# Fitting an antibody to a YcgL domain

A phenylalanine sits on a strand of our target, its aromatic ring flanked in the sequence by a threonine and a valine. The target is the YcgL domain-containing protein CMD83_09455 from Gammaproteobacteria, and the binder is an antibody Fv.

Target sequence: MSPIVCNVFKGNRKADTYLYVDKREGIARVPPELLGLMGELELALTFVLTPDRTLAREDPAVVVANIETTGYHLQLPPVDEQGQPDR

Starting design: VH: EVQLVQSGAEVKKPGSSVKVSCKASGGTISDNPMSWVRQAPGQGLEWMGGIVPIFGFINYAQKFQGRVTITADESTSTAYMELSSLRSEDTAVYYCARLVETVGPGGNSIVSWGQGTLVTVSS VL: NFMLTQPHSVSESPGKTVTISCTRSSGSIRDNNLYWYQQRPGSAPTTVIYRYSYRPSGVPDRFSGSIDSSSNSASLTISGLKTEDEADYYCQSDDDSNEAWVFGGGTKLTVL

A model of the two together, with the target as the first chain:
């Protein structure tokens, strides 16, 4: 499994929502509807992603699989017991 | 634009530690990298390390590994850099810096640097 | 790991054009984003170029950036030099891991 140089974006219309892409491919495979919902994208982080890389709130193997197969991984805000965004 | 305000100048003795703060106003530090860079008198810029709290990422330059600790308090939007076992060659201005890039048509970059914190290490 | 090498100093007269180079020692200059900072005496650095060639809002268009893959270098070009351009200039790139920063040694620009 080759490492991915990963860009993580956040949008100005969706709090605590992050979009992970392969830096080389960028947002080319992200649905335009999703880009519209996120608004203007700000680069939050660039890092080397492997299935073994520890991430605070995501399963790195799932992130790798989504990026490879679909071209992106979407991290949604955590929710509390009432289904409201947490944190 | 995000403004970075650092703690005031400090005079330290060799062997002690210093902790410099960097408060971000007009934004958050949770999901943007905050870097620490120092500049000894008459010298160039030297990267020390960085942090992105929400993703759990902390990186240190190899030169400072073991002596530097970078932390953040998300509730106050403040990052900290602590340098231990100070020596005279650690006399420098210490900066925090944050690069924010937007992508897409008309993308832009905003780089914020703190005003700098002079740390003087003298016997 | 790689180094970024800049000339120690450059000088030129007001109204003229100067170019400051930033040469990468290993790997390709195109592999990692590259930035240029201006630092006036006693002040914090400010960004004048991001991602090789783009200017932040508020930076005059007489500042431009370019790359030359054959010499494995980036360049900051300042046309129409003004005395206020007298400063130190640094290039900076992400390192091979894209998680750390590498600075060039800096270039003192004197406007005579």

All structures and binding effects here are computed; none has been measured. Numbering runs sequentially along each chain, and binder residues are marked heavy or light. Each round compares one mutation with the parent, the best design so far. The starting design has no reliable placement on the target.

## Round 1

Q: Would heavy N to L at position 32 help or hurt the interaction?

A: Neither, really, by prediction. This CDR-H1 site trades a polar amide for a hydrophobic side chain, but neither version docks convincingly. We keep the parent.

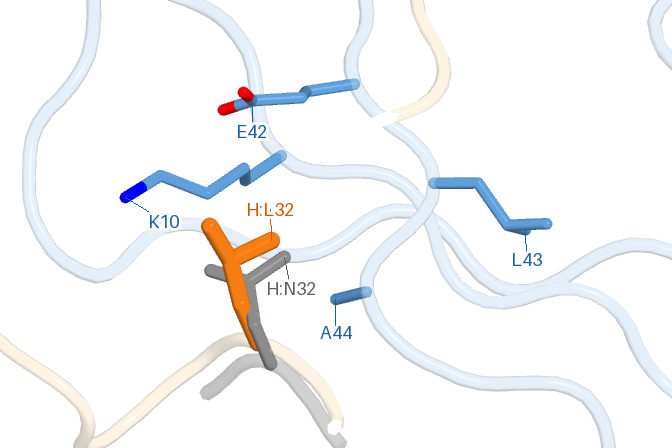
Heavy N to L at position 32, with the old side chain gray, the new one orange, and target K10, E42, L43 and A44 blue. Here and below, any dashes link polar atoms that lie close in one sampled model; a bond that most other predictions lack is treated as absent in the text.

## Round 2

Q: How does light E to D at position 99 fare against the parent?

A: It is predicted to fare worse. Aspartate keeps the negative charge in CDR-L3 while shortening its reach. With the placement uncertain, we cannot point to a lost contact.

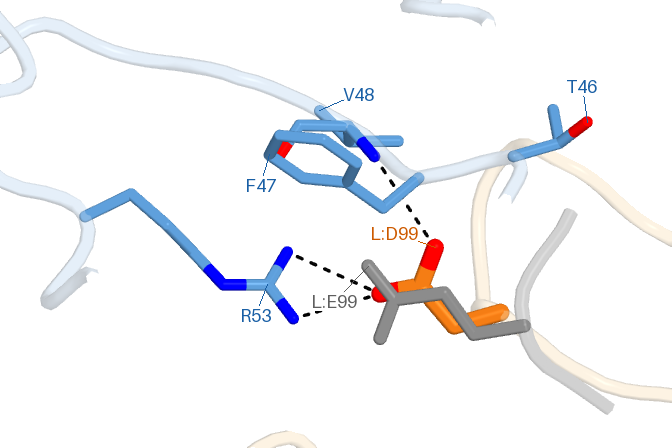
Light E to D at position 99, with target T46, F47, V48 and R53.

## Round 3

Q: So if we introduce heavy F to Y at position 55, does binding go down?

A: Yes, predicted binding drops. The CDR-H2 ring gains a hydroxyl, which can be costly to bury, though neither pose is firm enough to confirm that explanation.

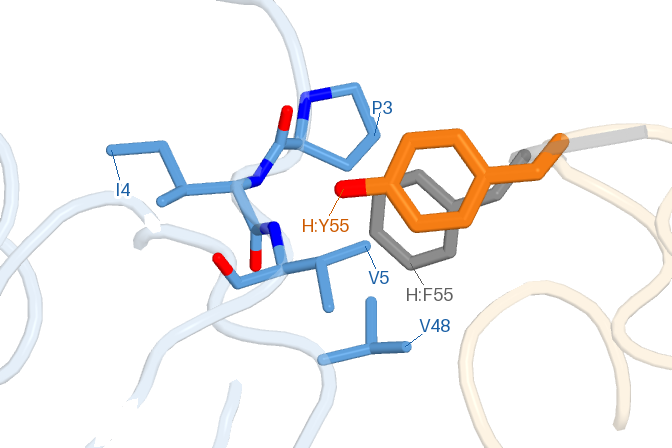
Heavy F to Y at position 55, with the parent laid onto the new pose and target P3, I4, V5 and V48 drawn.

## Round 4

Q: Does heavy D to E at position 31 strengthen the hold on the target?

A: No, modelled binding gets weaker. The CDR-H1 acid grows by one carbon, so charge alone seems insufficient here. There are no dependable contacts to tell us more.

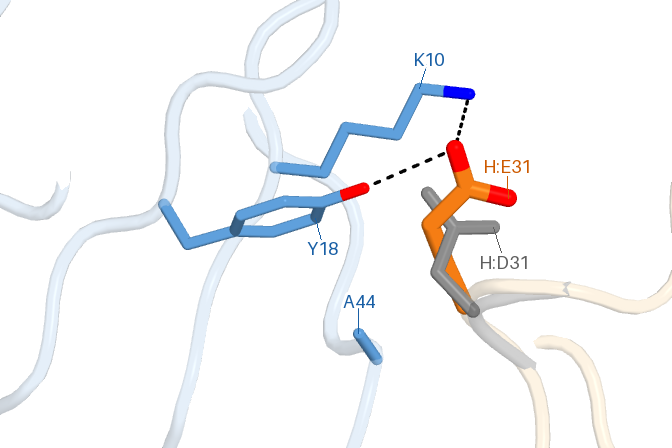
Heavy D to E at position 31, with target K10, Y18 and A44.

## Round 5

Q: Does heavy F to R at position 57 strengthen binding?

A: No, it is expected to weaken. A flexible, positive side chain replaces a hydrophobic ring in CDR-H2. The docking remains unsettled, and so does the cause.

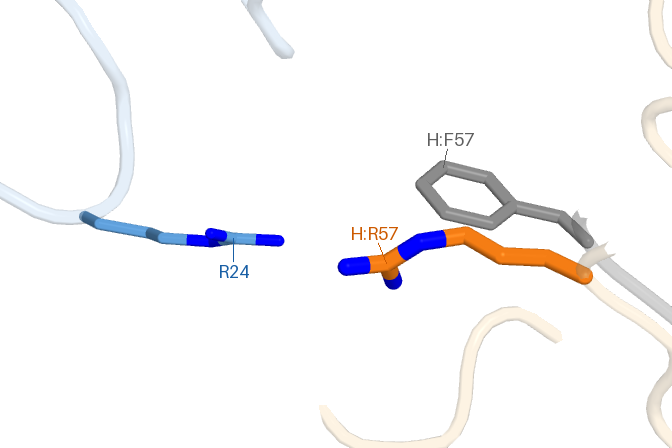
Heavy F to R at position 57, with the parent laid onto the new pose and target R24 drawn.

## Round 6

Q: Would heavy D to W at position 31 make binding weaker than the parent's, or stronger?

A: Weaker, the prediction says. Again we have no trustworthy pose. Both glutamate and tryptophan are larger than aspartate, which may mean this position prefers something compact.

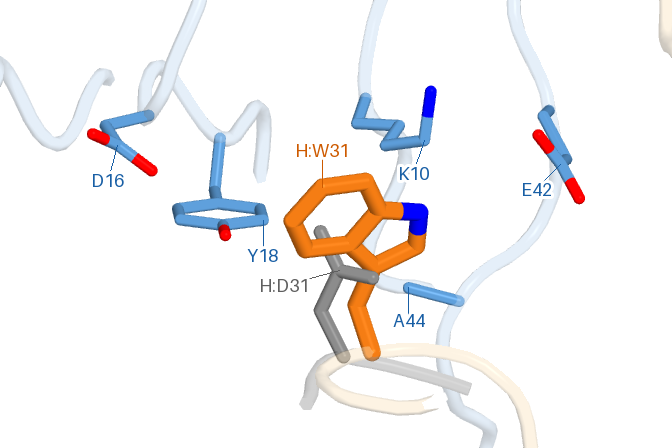
Heavy D to W at position 31, with target K10, D16, Y18, E42 and A44.

## Round 7

Q: Would heavy T to R at position 102 help or hurt?

A: It is predicted to help, and this variant becomes the parent. The binder now takes a credible pose, with the CDR-H3 arginine just grazing target L41 and E42. Attraction to the negative E42 may contribute, although such faint contact does not fully explain the gain.

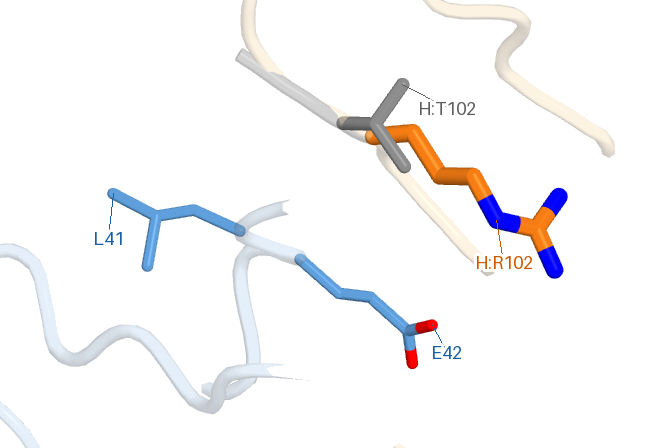
Heavy T to R at position 102, with target L41 and E42.

## Round 8

Q: How does heavy G to K at position 56 compare with the parent?

A: It fares better in the prediction, and we carry it forward. The CDR-H2 glycine hardly reaches target A56, whereas lysine rests against it. Lysine's long hydrocarbon stem plausibly suits that small nonpolar residue. Elsewhere, light D96 loses its packing against target T46.

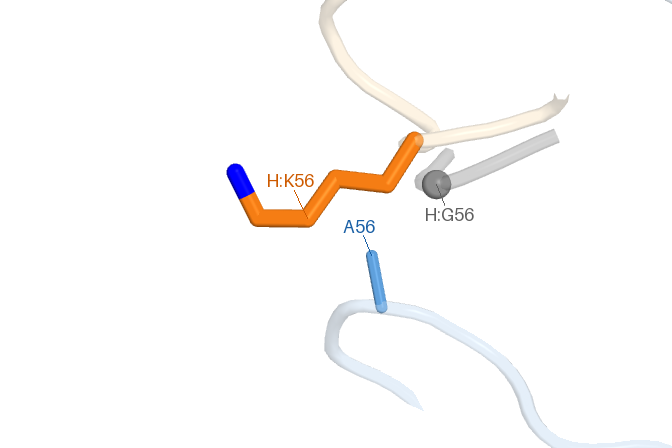
Heavy G to K at position 56, with target A56.

## Round 9

Q: If we introduce heavy V to N at position 52, does binding go down?

A: Yes, predicted binding drops sharply. Like valine, this CDR-H2 asparagine lies against target L45, and it adds a hydrogen bond to the backbone of target A44. Heavy F57 also gains contact with target R53.

But look at heavy D31. It gains a backbone hydrogen bond to target K10 while losing its packing against K10 and Y18 and its hydrogen bond to Y18. That disruption, perhaps with the cost of putting an amide beside a leucine, appears to outweigh the new bonds.

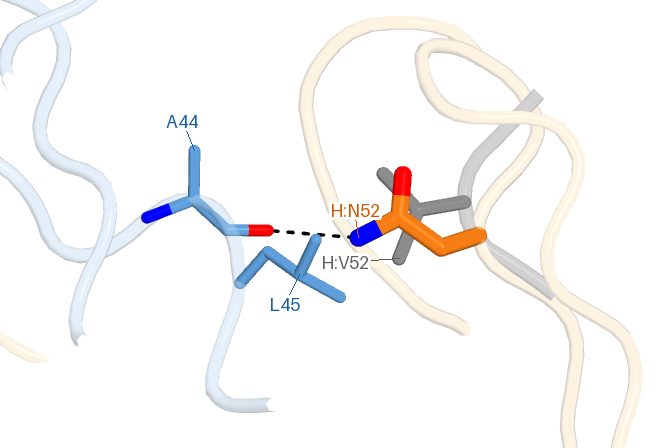
Heavy V to N at position 52, with target A44 and L45.

## Round 10

Q: Does light D to Y at position 94 strengthen the binder's grip?

A: Yes, predicted binding strengthens greatly, giving us a new parent. The CDR-L3 aspartate has no lasting contact with the target. Tyrosine lies against target T46 and hydrogen-bonds to its backbone, probably because the rigid ring carries a hydroxyl far enough to reach the strand. Light D31 also gains a backbone hydrogen bond to target K23, while heavy V52 loses contact with target L45.

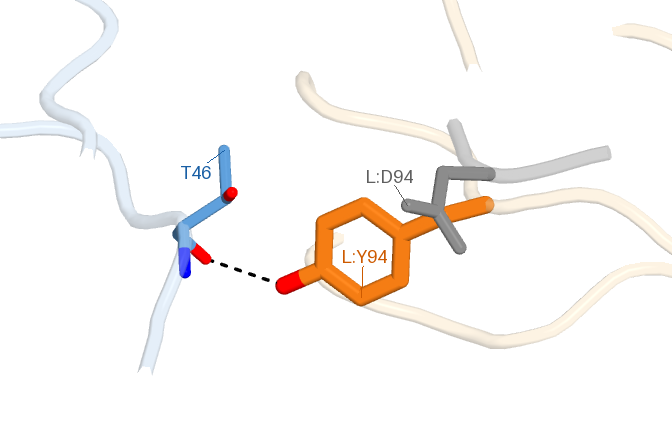
Light D to Y at position 94, with target T46.

## Round 11

Q: Does heavy F to Y at position 57 strengthen binding?

A: No, computed binding stays about the same, and the parent stands. Phenylalanine touches target L45 and F47, while tyrosine keeps only L45. Retaining a ring may be what matters, given arginine's poorer showing in an earlier parent.

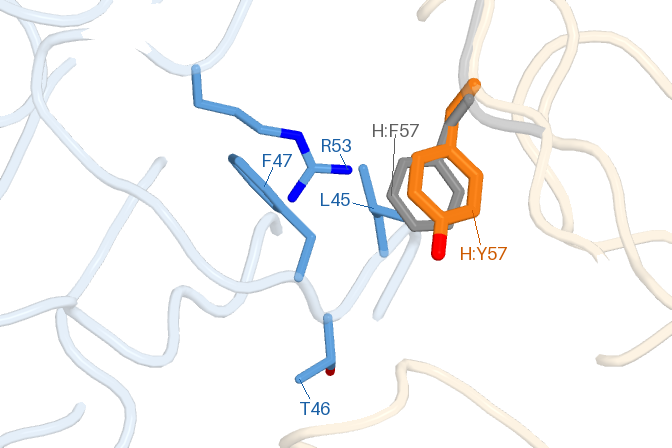
Heavy F to Y at position 57, with target L45, T46, F47 and R53.

## Round 12

Q: Would heavy N to Y at position 32 make binding weaker or stronger?

A: Probably neither; the predictions are roughly equal, so asparagine stays. Both residues hydrogen-bond to target K10 and E42. Tyrosine adds packing against E42 just as heavy V100 loses it, so the changes may cancel.

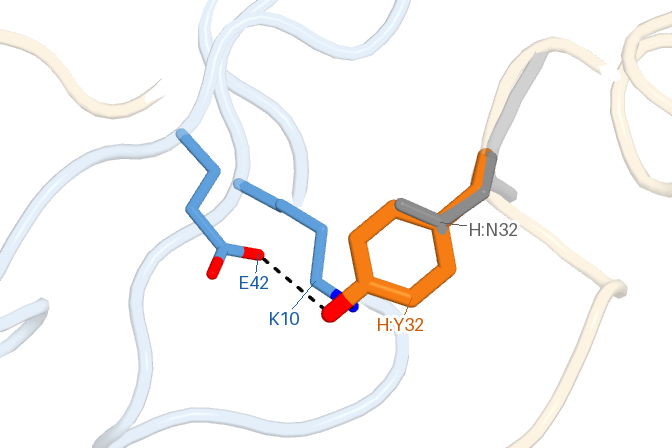
Heavy N to Y at position 32, with target K10 and E42.

## Round 13

Q: Would light Y to S at position 94 help or hurt?

A: Hurt, by prediction. Both the packing against target T46 and the bond to its backbone disappear. Serine has a hydroxyl too, but apparently on too short a side chain.

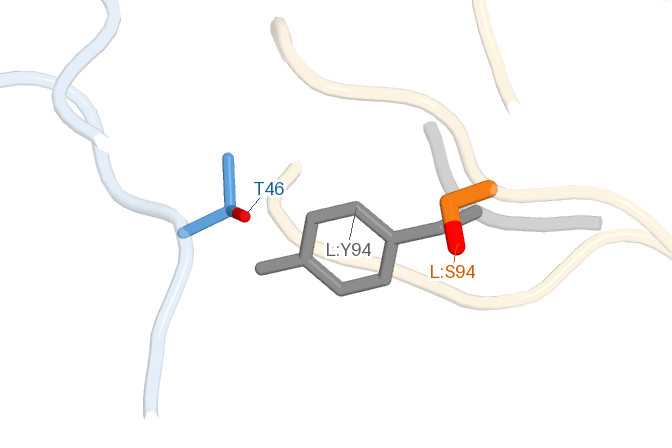
Light Y to S at position 94, with target T46.

## Round 14

Q: How does light Y to M at position 94 fare against the parent?

A: It is predicted to fare worse. Methionine offers length without a ring or hydroxyl, and it keeps neither contact with target T46. Heavy I54 also comes away from target R57.

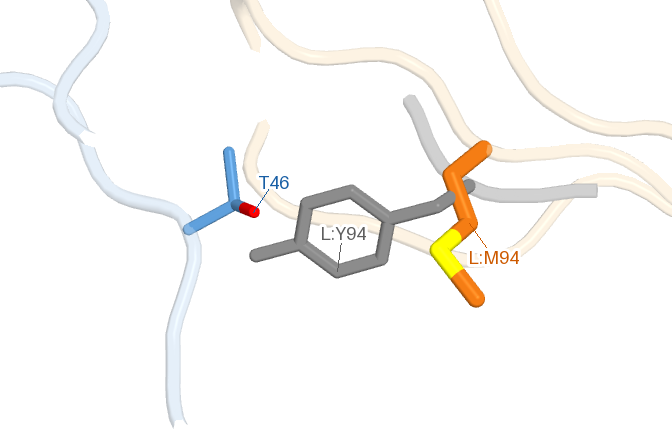
Light Y to M at position 94, with target T46.

## Round 15

Q: So if we introduce light Y to L at position 94, does binding go down?

A: Yes, modelled binding falls steeply. Leucine loses the hold on target T46, suggesting that hydrophobic bulk cannot replace tyrosine's reach and hydrogen bond. The contacts do not explain why it does worse than serine or methionine.

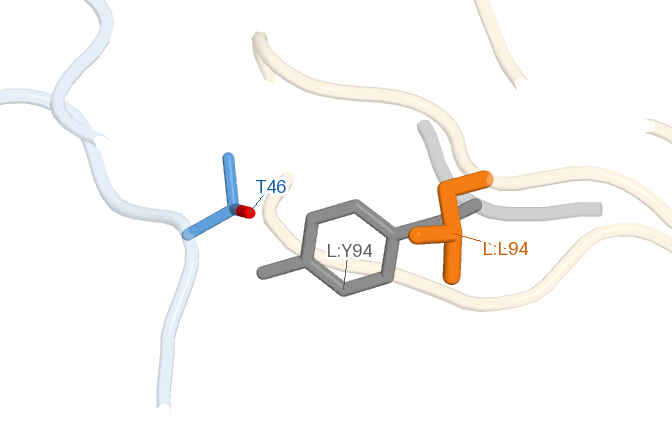
Light Y to L at position 94, with target T46.

## Round 16

Q: Does heavy E to Q at position 101 strengthen the hold on the target?

A: No, predicted binding stays roughly where it is, and we keep glutamate. Either CDR-H3 residue sits against target L43 and shares a backbone-to-backbone hydrogen bond with it, neither of which needs a charge. Heavy I54 loses contact with target R57 at little apparent cost.

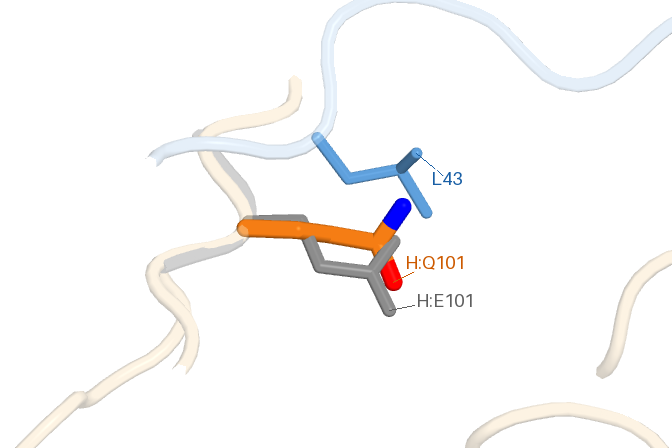
Heavy E to Q at position 101, with target L43.

## Round 17

Q: Does light D to S at position 96 strengthen binding?

A: No, it is expected to stay about the same, so the parent remains. The CDR-L3 aspartate nestles against target V5 and K23 and forms a salt bridge with K23. Serine only brushes those two, T46 and V48. Perhaps the bridge barely repays the cost of taking its charges out of water.

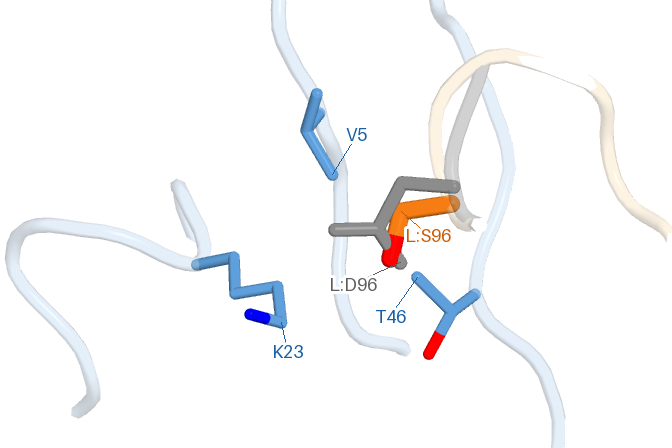
Light D to S at position 96, with target V5, K23 and T46.

## Round 18

Q: Would light D to N at position 96 make binding weaker or stronger?

A: Probably neither; computed binding is roughly equal, and aspartate stays. Asparagine still touches target V5 but gives up both packing and salt bridge with K23. As with serine, that charge pair looks dispensable.

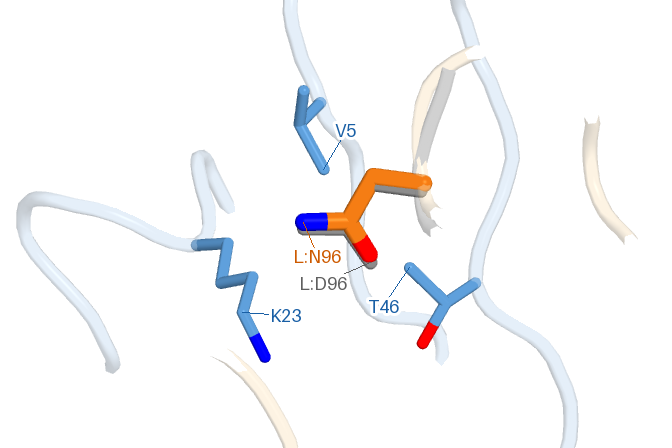
Light D to N at position 96, with target V5, K23 and T46.

## What this target wants

The best design comes from round 10 and is predicted to bind far better than the start. It carries heavy T to R at position 102, heavy G to K at position 56 and light D to Y at position 94.

Final design: VH: EVQLVQSGAEVKKPGSSVKVSCKASGGTISDNPMSWVRQAPGQGLEWMGGIVPIFKFINYAQKFQGRVTITADESTSTAYMELSSLRSEDTAVYYCARLVERVGPGGNSIVSWGQGTLVTVSS VL: NFMLTQPHSVSESPGKTVTISCTRSSGSIRDNNLYWYQQRPGSAPTTVIYRYSYRPSGVPDRFSGSIDSSSNSASLTISGLKTEDEADYYCQSYDDSNEAWVFGGGTKLTVL

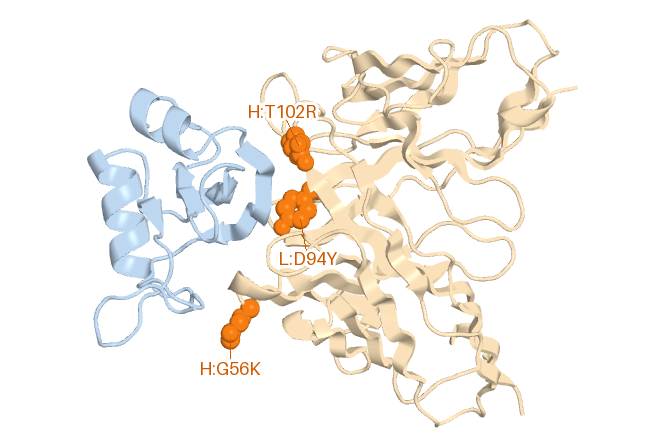
The whole final complex, with the target pale blue, the binder pale orange and the side chains that differ from the start as orange spheres.

The predictions favor a binder that follows the target's strand residues from L41 to V48 and hydrogen-bonds to their backbone. Heavy V103 and E101 pair with target L41 and L43, while light Y94 and E99 reach the backbone at T46 and V48. Hydrophobic side chains cover the nearby surface: heavy F55 meets target V8, Y18, A44 and L45, heavy F57 meets L45 and F47, and heavy I54 meets Y18 and R57. Heavy K56 adds packing against target A56.

Complementary charges surround these contacts. Heavy R102 forms a salt bridge with target E42 in the final complex, as heavy D31 does with target K10 and light E99 with target R53. Heavy 32, heavy 101 and light 96 tolerate the substitutions tried.

Above all, the predictions favor tyrosine at light 94 over aspartate, serine, methionine or leucine, and they disfavor asparagine in place of valine at heavy 52. On the less certain evidence of designs without a settled pose, they also argue against enlarging heavy D31, shortening light E99, adding a hydroxyl to heavy F55 or replacing the ring at heavy 57 with arginine.